# Fitting a nanobody to a helical site on an HPt domain

How do you cover a greasy helical surface with charges scattered around it? That is the problem posed by this HPt domain-containing protein from Kordiimonas sediminis. The site mixes leucines, alanines and a phenylalanine with acidic and other polar side chains, so a binder must bury nonpolar surface without stranding polar groups.

Target sequence: MLDLRQSATVQQLISDVGEDAFLMLSEALIAEIQNAQQSLPRYLADKDWHMLEVDAHAMKSAARSFGAEALADACLDLEKYGQSSGTDGDAKAILNTFDTAAVETLNAIKKL

Starting nanobody (VHH): EVQLVESGGGLVQAGGFLRLSCELRGSISSRGGAAWFRQAPGKEREFVAGMNYITQYAEFVKGRFTISRDNAKSTVYLQMSSLKPEDTAIYFCARGIGFVVRFSEGELDYWGRGTQVTVSS

Predicted starting complex, target first:
Amino acid sequence: MLDLRQSATVQQLISDVGEDAFLMLSEALIAEIQNAQQSLPRYLADKDWHMLEVDAHAMKSAARSFGAEALADACLDLEKYGQSSGTDGDAKAILNTFDTAAVETLNAIKKL
Amino acid sequence: EVQLVESGGGLVQAGGFLRLSCELRGSISSRGGAAWFRQAPGKEREFVAGMNYITQYAEFVKGRFTISRDNAKSTVYLQMSSLKPEDTAIYFCARGIGFVVRFSEGELDYWGRGTQVTVSS
């Protein structure tokens, strides 16, 4: 089970910005994940490799900042897939891993 | 191509104020985080202020600086007041491509050339 409050990254973030701001940022992260769940499959299906790379990179960075490493790793794979113009990896497997990690991360944020 | 162009630096007496501007030229996501860093001679570059969904400030700012943005002008500002000689540095604007929660140099993808701020007594 992913527990974000156990992450050294999250503990440092709370120390830096305070509990109230941290919770506001976690709500923003929910919105960003939900947007990525719609946009990344669409870019992949449309073979929009540039936007796939750009949005996957952005989601990776946000996930990493919250210690959501499985989601960040899945986004890195999507980013690389876009960088290769759809030749580096198995698109369906990469997207399934992203979906799984996104749901796991969303559930973890809801338990905050 | 993405370029960040800082302006508004200069020489000012202690206790004075300046407004730095950072214009984005090119196309990147409007959701991207924006930040100001500074580097004094002989020192490492350090975080000053950043904004995304919230604003964050380095401890040394102590309420003297305010970061803001005008998305219609693709510009980020740093309003500096109660300036001290130790604020003397080159100030750099930086932007991330997307959502940035923590403002570290590794999470910011684009950097400007900097604008000099000199505070004298």

Numbering is sequential along each chain, not an antibody scheme. Every structure and outcome here is computed, not measured. Mutated residues belong to the binder, and their contact partners to the target. Each design is compared with the reference, the best design so far, initially the starting nanobody.

## Arg31Asp

Arg31, in CDR1, forms a salt bridge with target Glu32. The Arg31Asp variant is predicted to be about as able to bind. Asp31 makes no steady contact, while binder Ile54 picks up target Ala21. The bridge seems dispensable here, but the reference stays.

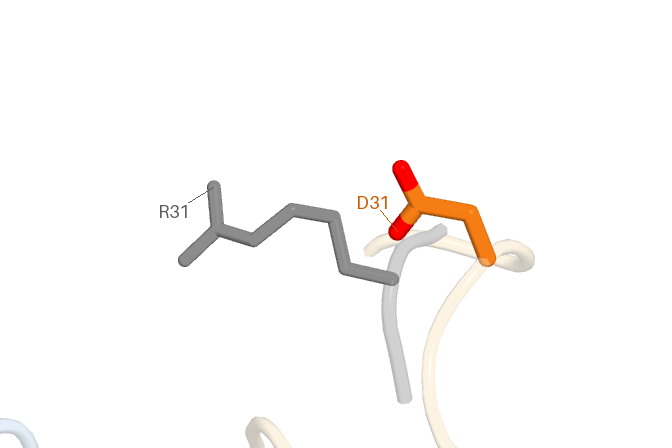
Arg31Asp, with the old side chain gray and the new orange; target residues, blue in these close-ups, are too distant to be drawn. Only one of the repeated predictions is pictured each time, with dashes for its possible hydrogen bonds; only those that persist from model to model count as bonds in the text.

## Arg31Gln, Tyr53Leu and Asp109Leu

Besides Arg31's bridge, this design alters CDR2's Tyr53, which lies against Ala28 and hydrogen-bonds to Glu32, and CDR3's Asp109, which hydrogen-bonds to His57. The combination appears to impair predicted binding. No reliable pose emerges; losing several polar links together may be too costly.

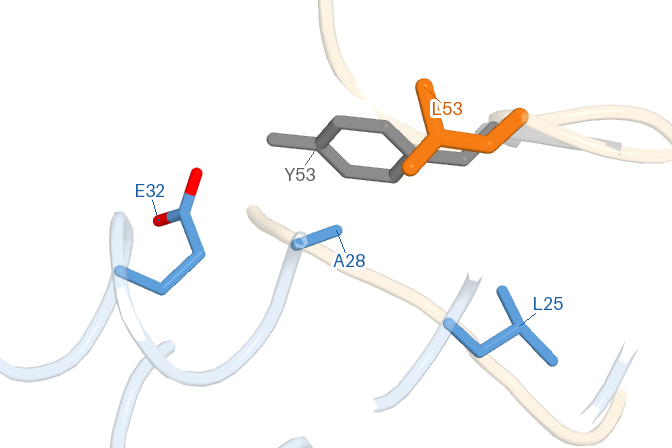
Tyr53Leu with target Leu25, Ala28 and Glu32.

## Tyr53Lys, Arg102Lys and Glu107Tyr

Tyr53 contacts Ala28 and Glu32. In CDR3, Arg102 pairs with Asp16 and Glu107 grazes Ser61. The computed verdict is stabilizing for binding, and this becomes the reference.

Lys53 keeps Ala28 but loses the hydrogen bond, Lys102 gives up the salt bridge and only brushes Ser65, and Tyr107 packs against Ser65. Binder Phe99 also loses Ala62. Added aromatic packing and less negative charge near an acidic site may outweigh these losses, though no mutation is isolated.

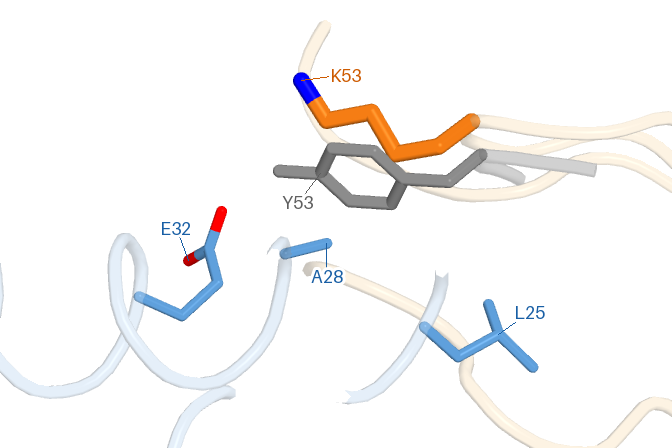
Tyr53Lys with target Leu25, Ala28 and Glu32.

## Ile54Arg, Gly98Glu and Phe99Leu

CDR2's Ile54 covers Ala21, Met24 and Leu25. In CDR3, Gly98 skims Ala58, and Phe99 rests on Leu25, Ala28 and Glu32. The change badly hurts predicted binding. The pose becomes uncertain, plausibly because two charges land on nonpolar surface.

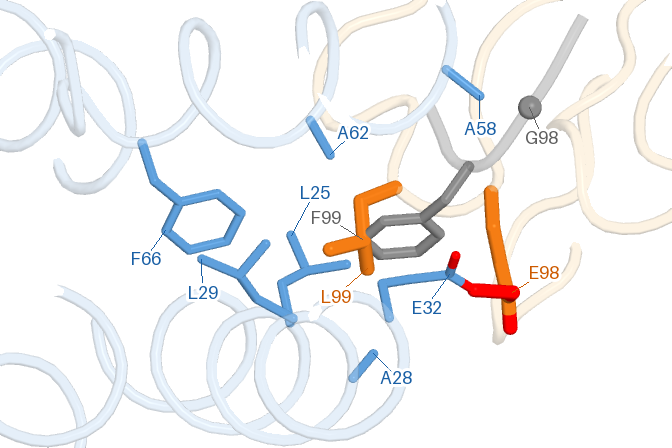
Phe99Leu and Gly98Glu with target Leu25, Ala28, Leu29, Glu32, Ala58, Ala62 and Phe66.

## Asn52Arg, Phe99Gly and Tyr107Asn

CDR2's Asn52 just reaches Leu25, Phe99 covers the Leu25 to Glu32 stretch, and Tyr107 lies on Ser65. The modelled effect on the target is a probable large impairment. No dependable complex results, and removing two rings likely sacrifices much packing.

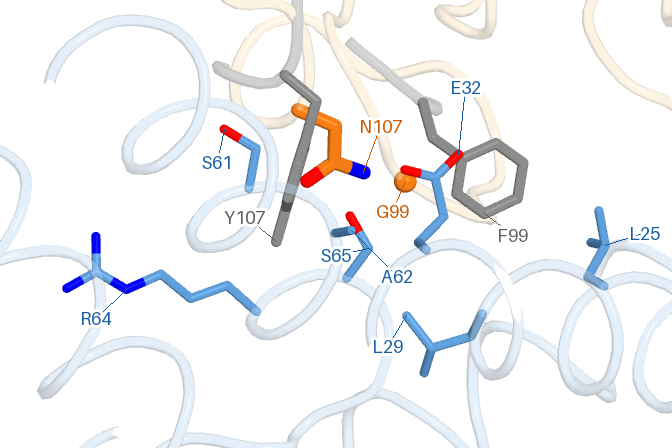
Phe99Gly and Tyr107Asn with target Leu25, Leu29, Glu32, Ser61, Ala62, Arg64 and Ser65.

## Ile54Leu

Ile54 sits on Ala21, Met24 and Leu25. The thing to know about Ile54Leu is that it is expected to weaken the interaction here. The binder cannot be placed confidently, so contacts offer no explanation for this cost of moving a branch point.

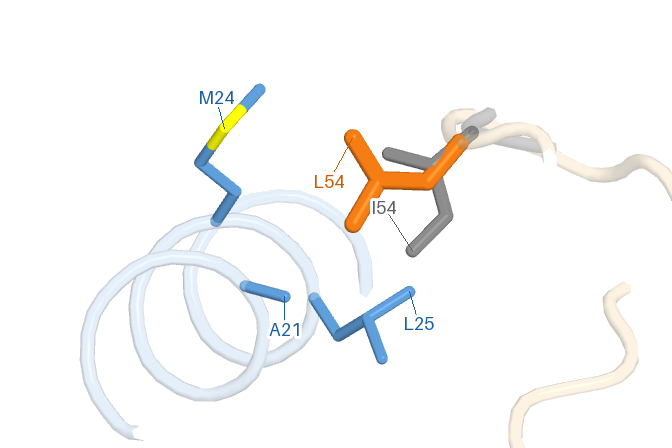
Ile54Leu with target Ala21, Met24 and Leu25.

## Arg31Asn, Asn52Phe and Gly98Leu

In this reference Arg31 bridges both Glu32 and Asp55, while Asn52 and Gly98 lightly touch Leu25 and Ala58. This variant is predicted to be far less able to bind. Its placement is unresolved; added bulk at two small positions may crowd the interface.

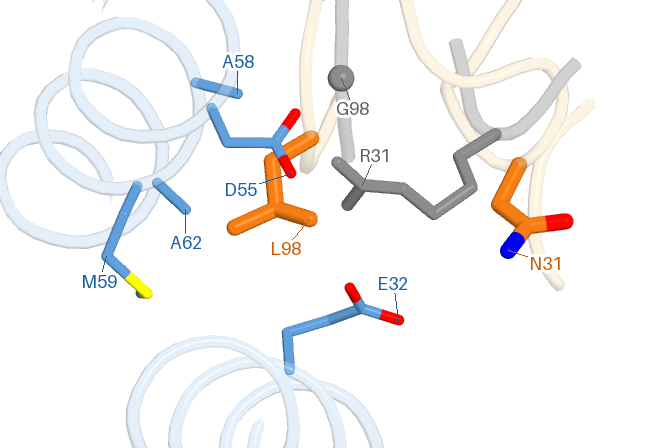
Gly98Leu and Arg31Asn with target Glu32, Asp55, Ala58, Met59 and Ala62.

## Arg31Tyr, Val101Ile and Asp109His

Arg31 pairs with Glu32 and Asp55, CDR3's Val101 nestles against Leu13, Ala62, Ser65 and Phe66, and Asp109 bonds to His57. These mutations appear to impair predicted binding severely. No trustworthy pose remains. As before, replacing Arg31 and Asp109 together may remove useful polar anchoring.

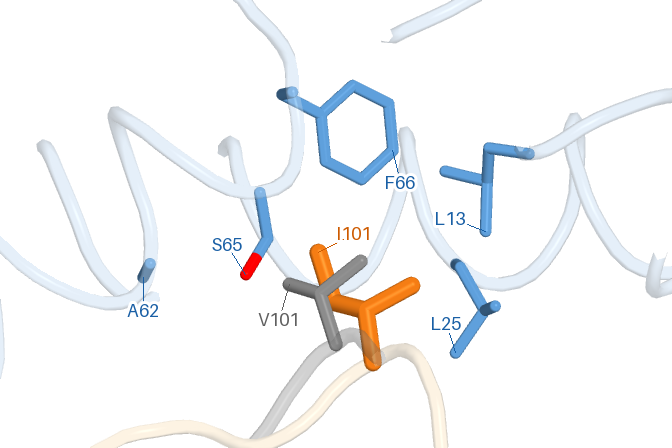
Val101Ile with target Leu13, Leu25, Ala62, Ser65 and Phe66.

## Val101Phe

Val101 touches Leu13, Ala62, Ser65 and Phe66. The computed verdict for phenylalanine is roughly neutral, so the reference stays. The ring keeps Ala62 and Phe66 and reaches Leu25, Ala28 and Leu29, but leaves Leu13 and Ser65. Gains and losses may cancel.

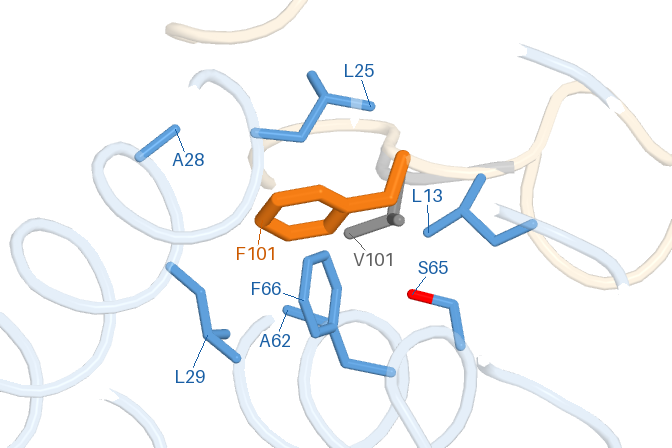
Val101Phe with target Leu13, Leu25, Ala28, Leu29, Ala62, Ser65 and Phe66.

## Arg31Ile, Ile54Arg and Lys102Leu

Arg31 holds its salt bridges, Ile54 covers the patch around Met24, and Lys102 grazes Ser65. The change greatly hurts predicted binding, leaving no credible pose. Arginine at 54 again suggests a mismatch with nonpolar surface, although it never appears alone.

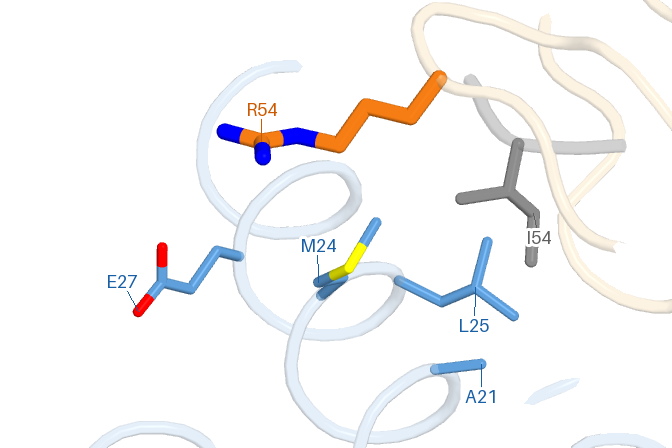
Ile54Arg with target Ala21, Met24, Leu25 and Glu27.

## Asn52Thr, Val101Leu and Tyr107Gly

Asn52 skims Leu25, Val101 sits by Leu13 and Phe66, and Tyr107 covers Ser65. Against the target, the prediction is a probable major impairment. The docking is uncertain. Losing the ring at 107 is one suspect, shared with the Tyr107Asn design.

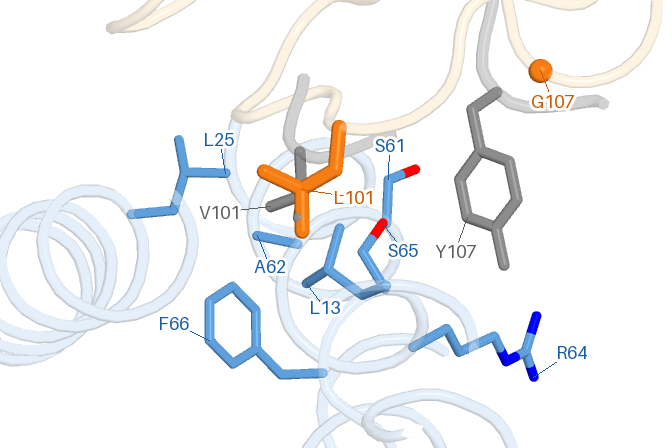
Val101Leu and Tyr107Gly with target Leu13, Leu25, Ser61, Ala62, Arg64, Ser65 and Phe66.

## Ile54Leu, Phe99Met and Val101Phe

Ile54 contacts Ala21, Met24 and Leu25; Phe99 contacts Leu25, Ala28 and Glu32; Val101 contacts Leu13, Ala62, Ser65 and Phe66. The thing to know is that this trio is predicted to strengthen the interaction, making it the reference.

Leu54 keeps Ala21 and Leu25, and Met99 only Glu32. Phe101 spans Leu25, Ala28, Leu29, Ala62, Ser65 and Phe66, with a backbone hydrogen bond to Ser65. Alone, Ile54Leu was unfavorable and Val101Phe neutral, so context seems to matter. Perhaps flexible methionine makes room for the ring at 101, but Phe99Met is never tested separately.

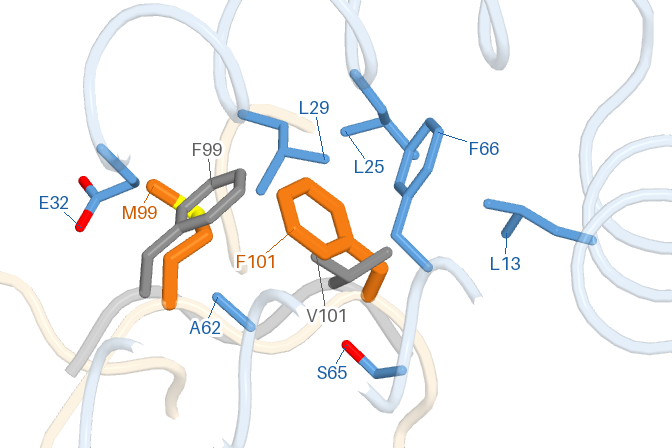
Val101Phe and Phe99Met with target Leu13, Leu25, Leu29, Glu32, Ala62, Ser65 and Phe66.

## Lys53Trp

Lys53 rests against Ala28. The Lys53Trp variant is predicted to be much less able to bind, and it finds no convincing pose. Tyrosine fitted here in the starting design, but the larger indole may not, and it also removes a positive charge near Glu32.

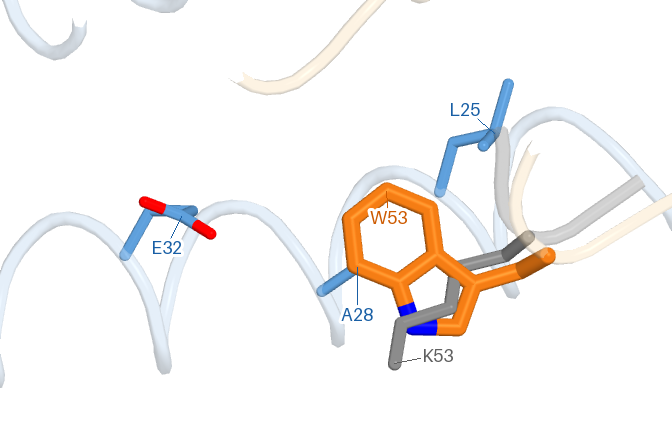
Lys53Trp with target Leu25, Ala28 and Glu32.

## Gly96Ser

Gly96, near the start of CDR3, has no steady target contact. Gly96Ser appears to improve predicted binding greatly and becomes the reference. Ser96 makes no lasting contact either, but binder Val100 now packs against Ser61. Serine allows fewer backbone conformations than glycine and may steady the loop; contacts alone hardly explain so large a gain.

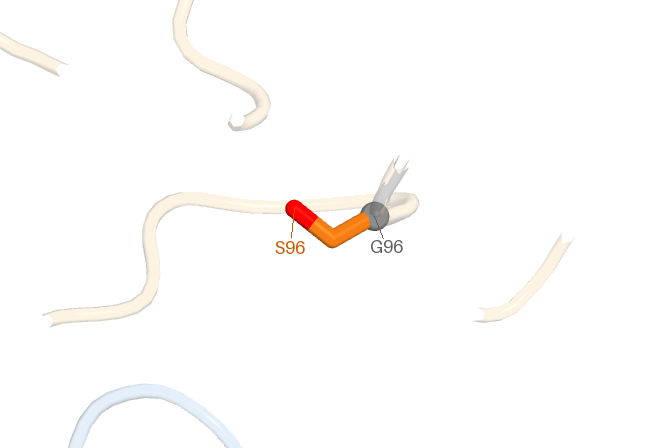
Gly96Ser, with no target residue close enough to be drawn.

## Leu54Phe, Phe101Tyr and Asp109Glu

Leu54 now covers Ala21, Met24 and Leu25, Phe101 fills the patch between Leu25 and Phe66, and Asp109 bonds to His57. The computed verdict is strongly destabilizing for binding. No pose is well supported. All three side chains grow, possibly beyond the available space.

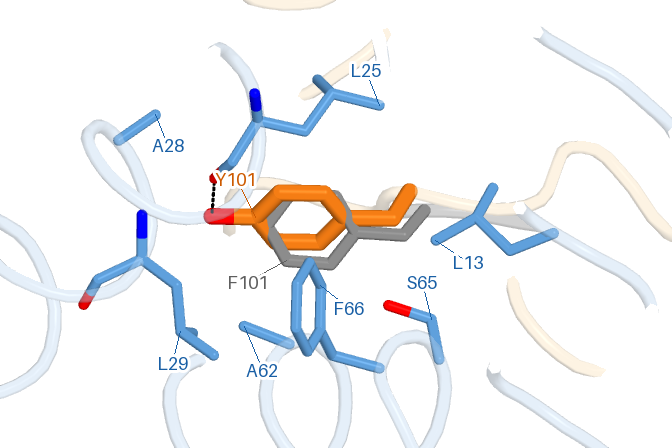
Phe101Tyr with target Leu13, Leu25, Ala28, Leu29, Ala62, Ser65 and Phe66.

## Gln56Glu, Phe101Tyr and Tyr107Phe

CDR2's Gln56 lies against Val17, Phe101 occupies its nonpolar patch, and Tyr107 covers Ser61, Arg64 and Ser65. The change hurts predicted binding.

Glu56 sits near target Asp16, where like charges may repel. Tyr101 loses Ala28 and hydrogen-bonds to the Leu29 backbone. Phe107 keeps tyrosine's contacts, and binder Lys53 gains Leu25. These contacts cannot apportion the loss.

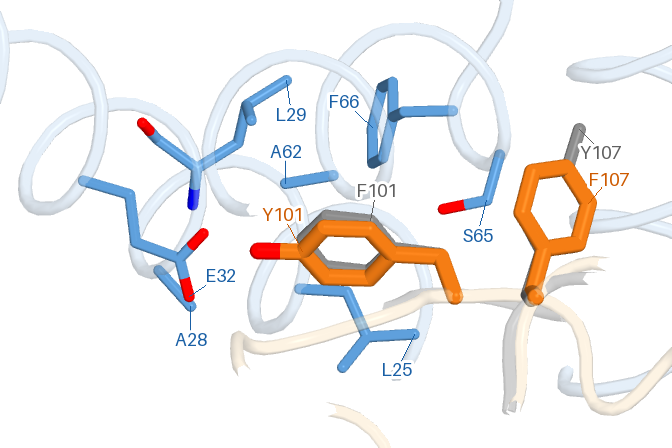
Phe101Tyr and Tyr107Phe with target Leu25, Ala28, Leu29, Glu32, Ala62, Ser65 and Phe66.

## Phe101Tyr

Phe101 contacts Leu25, Ala28, Leu29, Ala62, Ser65 and Phe66. The modelled effect of tyrosine on target binding is a probable large impairment. It again loses Ala28 and bonds to the Leu29 backbone, which may not repay the cost of burying a hydroxyl. It could account for the preceding losses, though why it fares worse alone than with Gln56Glu and Tyr107Phe is unclear.

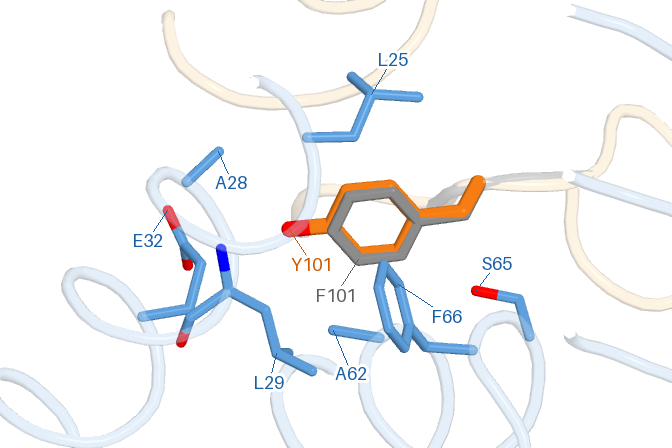
Phe101Tyr with target Leu25, Ala28, Leu29, Glu32, Ala62, Ser65 and Phe66.

## What this target wants

The best design carries Tyr53Lys, Ile54Leu, Gly96Ser, Phe99Met, Val101Phe, Arg102Lys and Glu107Tyr. Its modelled interface is confident, and it is predicted to bind far better than the start.

Final nanobody: EVQLVESGGGLVQAGGFLRLSCELRGSISSRGGAAWFRQAPGKEREFVAGMNKLTQYAEFVKGRFTISRDNAKSTVYLQMSSLKPEDTAIYFCARSIGMVFKFSEGYLDYWGRGTQVTVSS

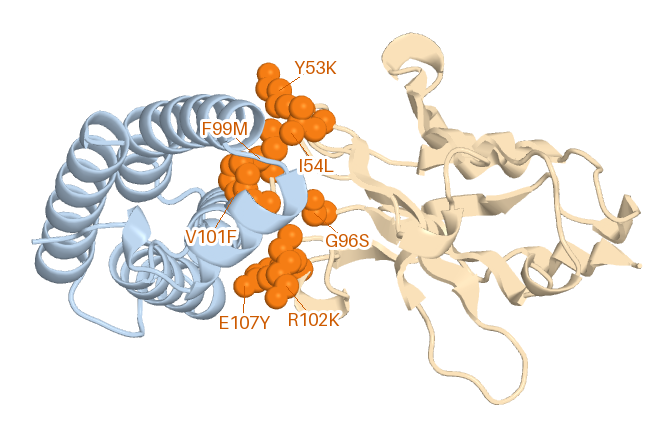
The final complex, with target pale blue, binder pale orange and side chains that differ from the start as orange spheres.

The predictions favor a nonpolar center: phenylalanine at binder position 101 between target Leu25, Leu29, Ala62 and Phe66, accompanied by methionine at 99 and leucine at 54. Treat those three as a set. They also favor serine at 96, which probably acts through loop shape, and an aromatic ring at 107 over Ser61, Arg64 and Ser65.

Around that center, binder Lys53 rests on Ala28, Gln56 on Val17, Val100 on Ser61 and Ile97 on His57. Asp109 bonds to His57 and Arg31 to Glu32, although neither link is shown to be essential.

The clearest things to avoid are tyrosine at 101 and tryptophan at 53. With less certainty, since the mutations came in groups, the predictions also discourage arginine at 54, bulk at 52 or 98, small residues at 107 and an acid at 56 beside target Asp16.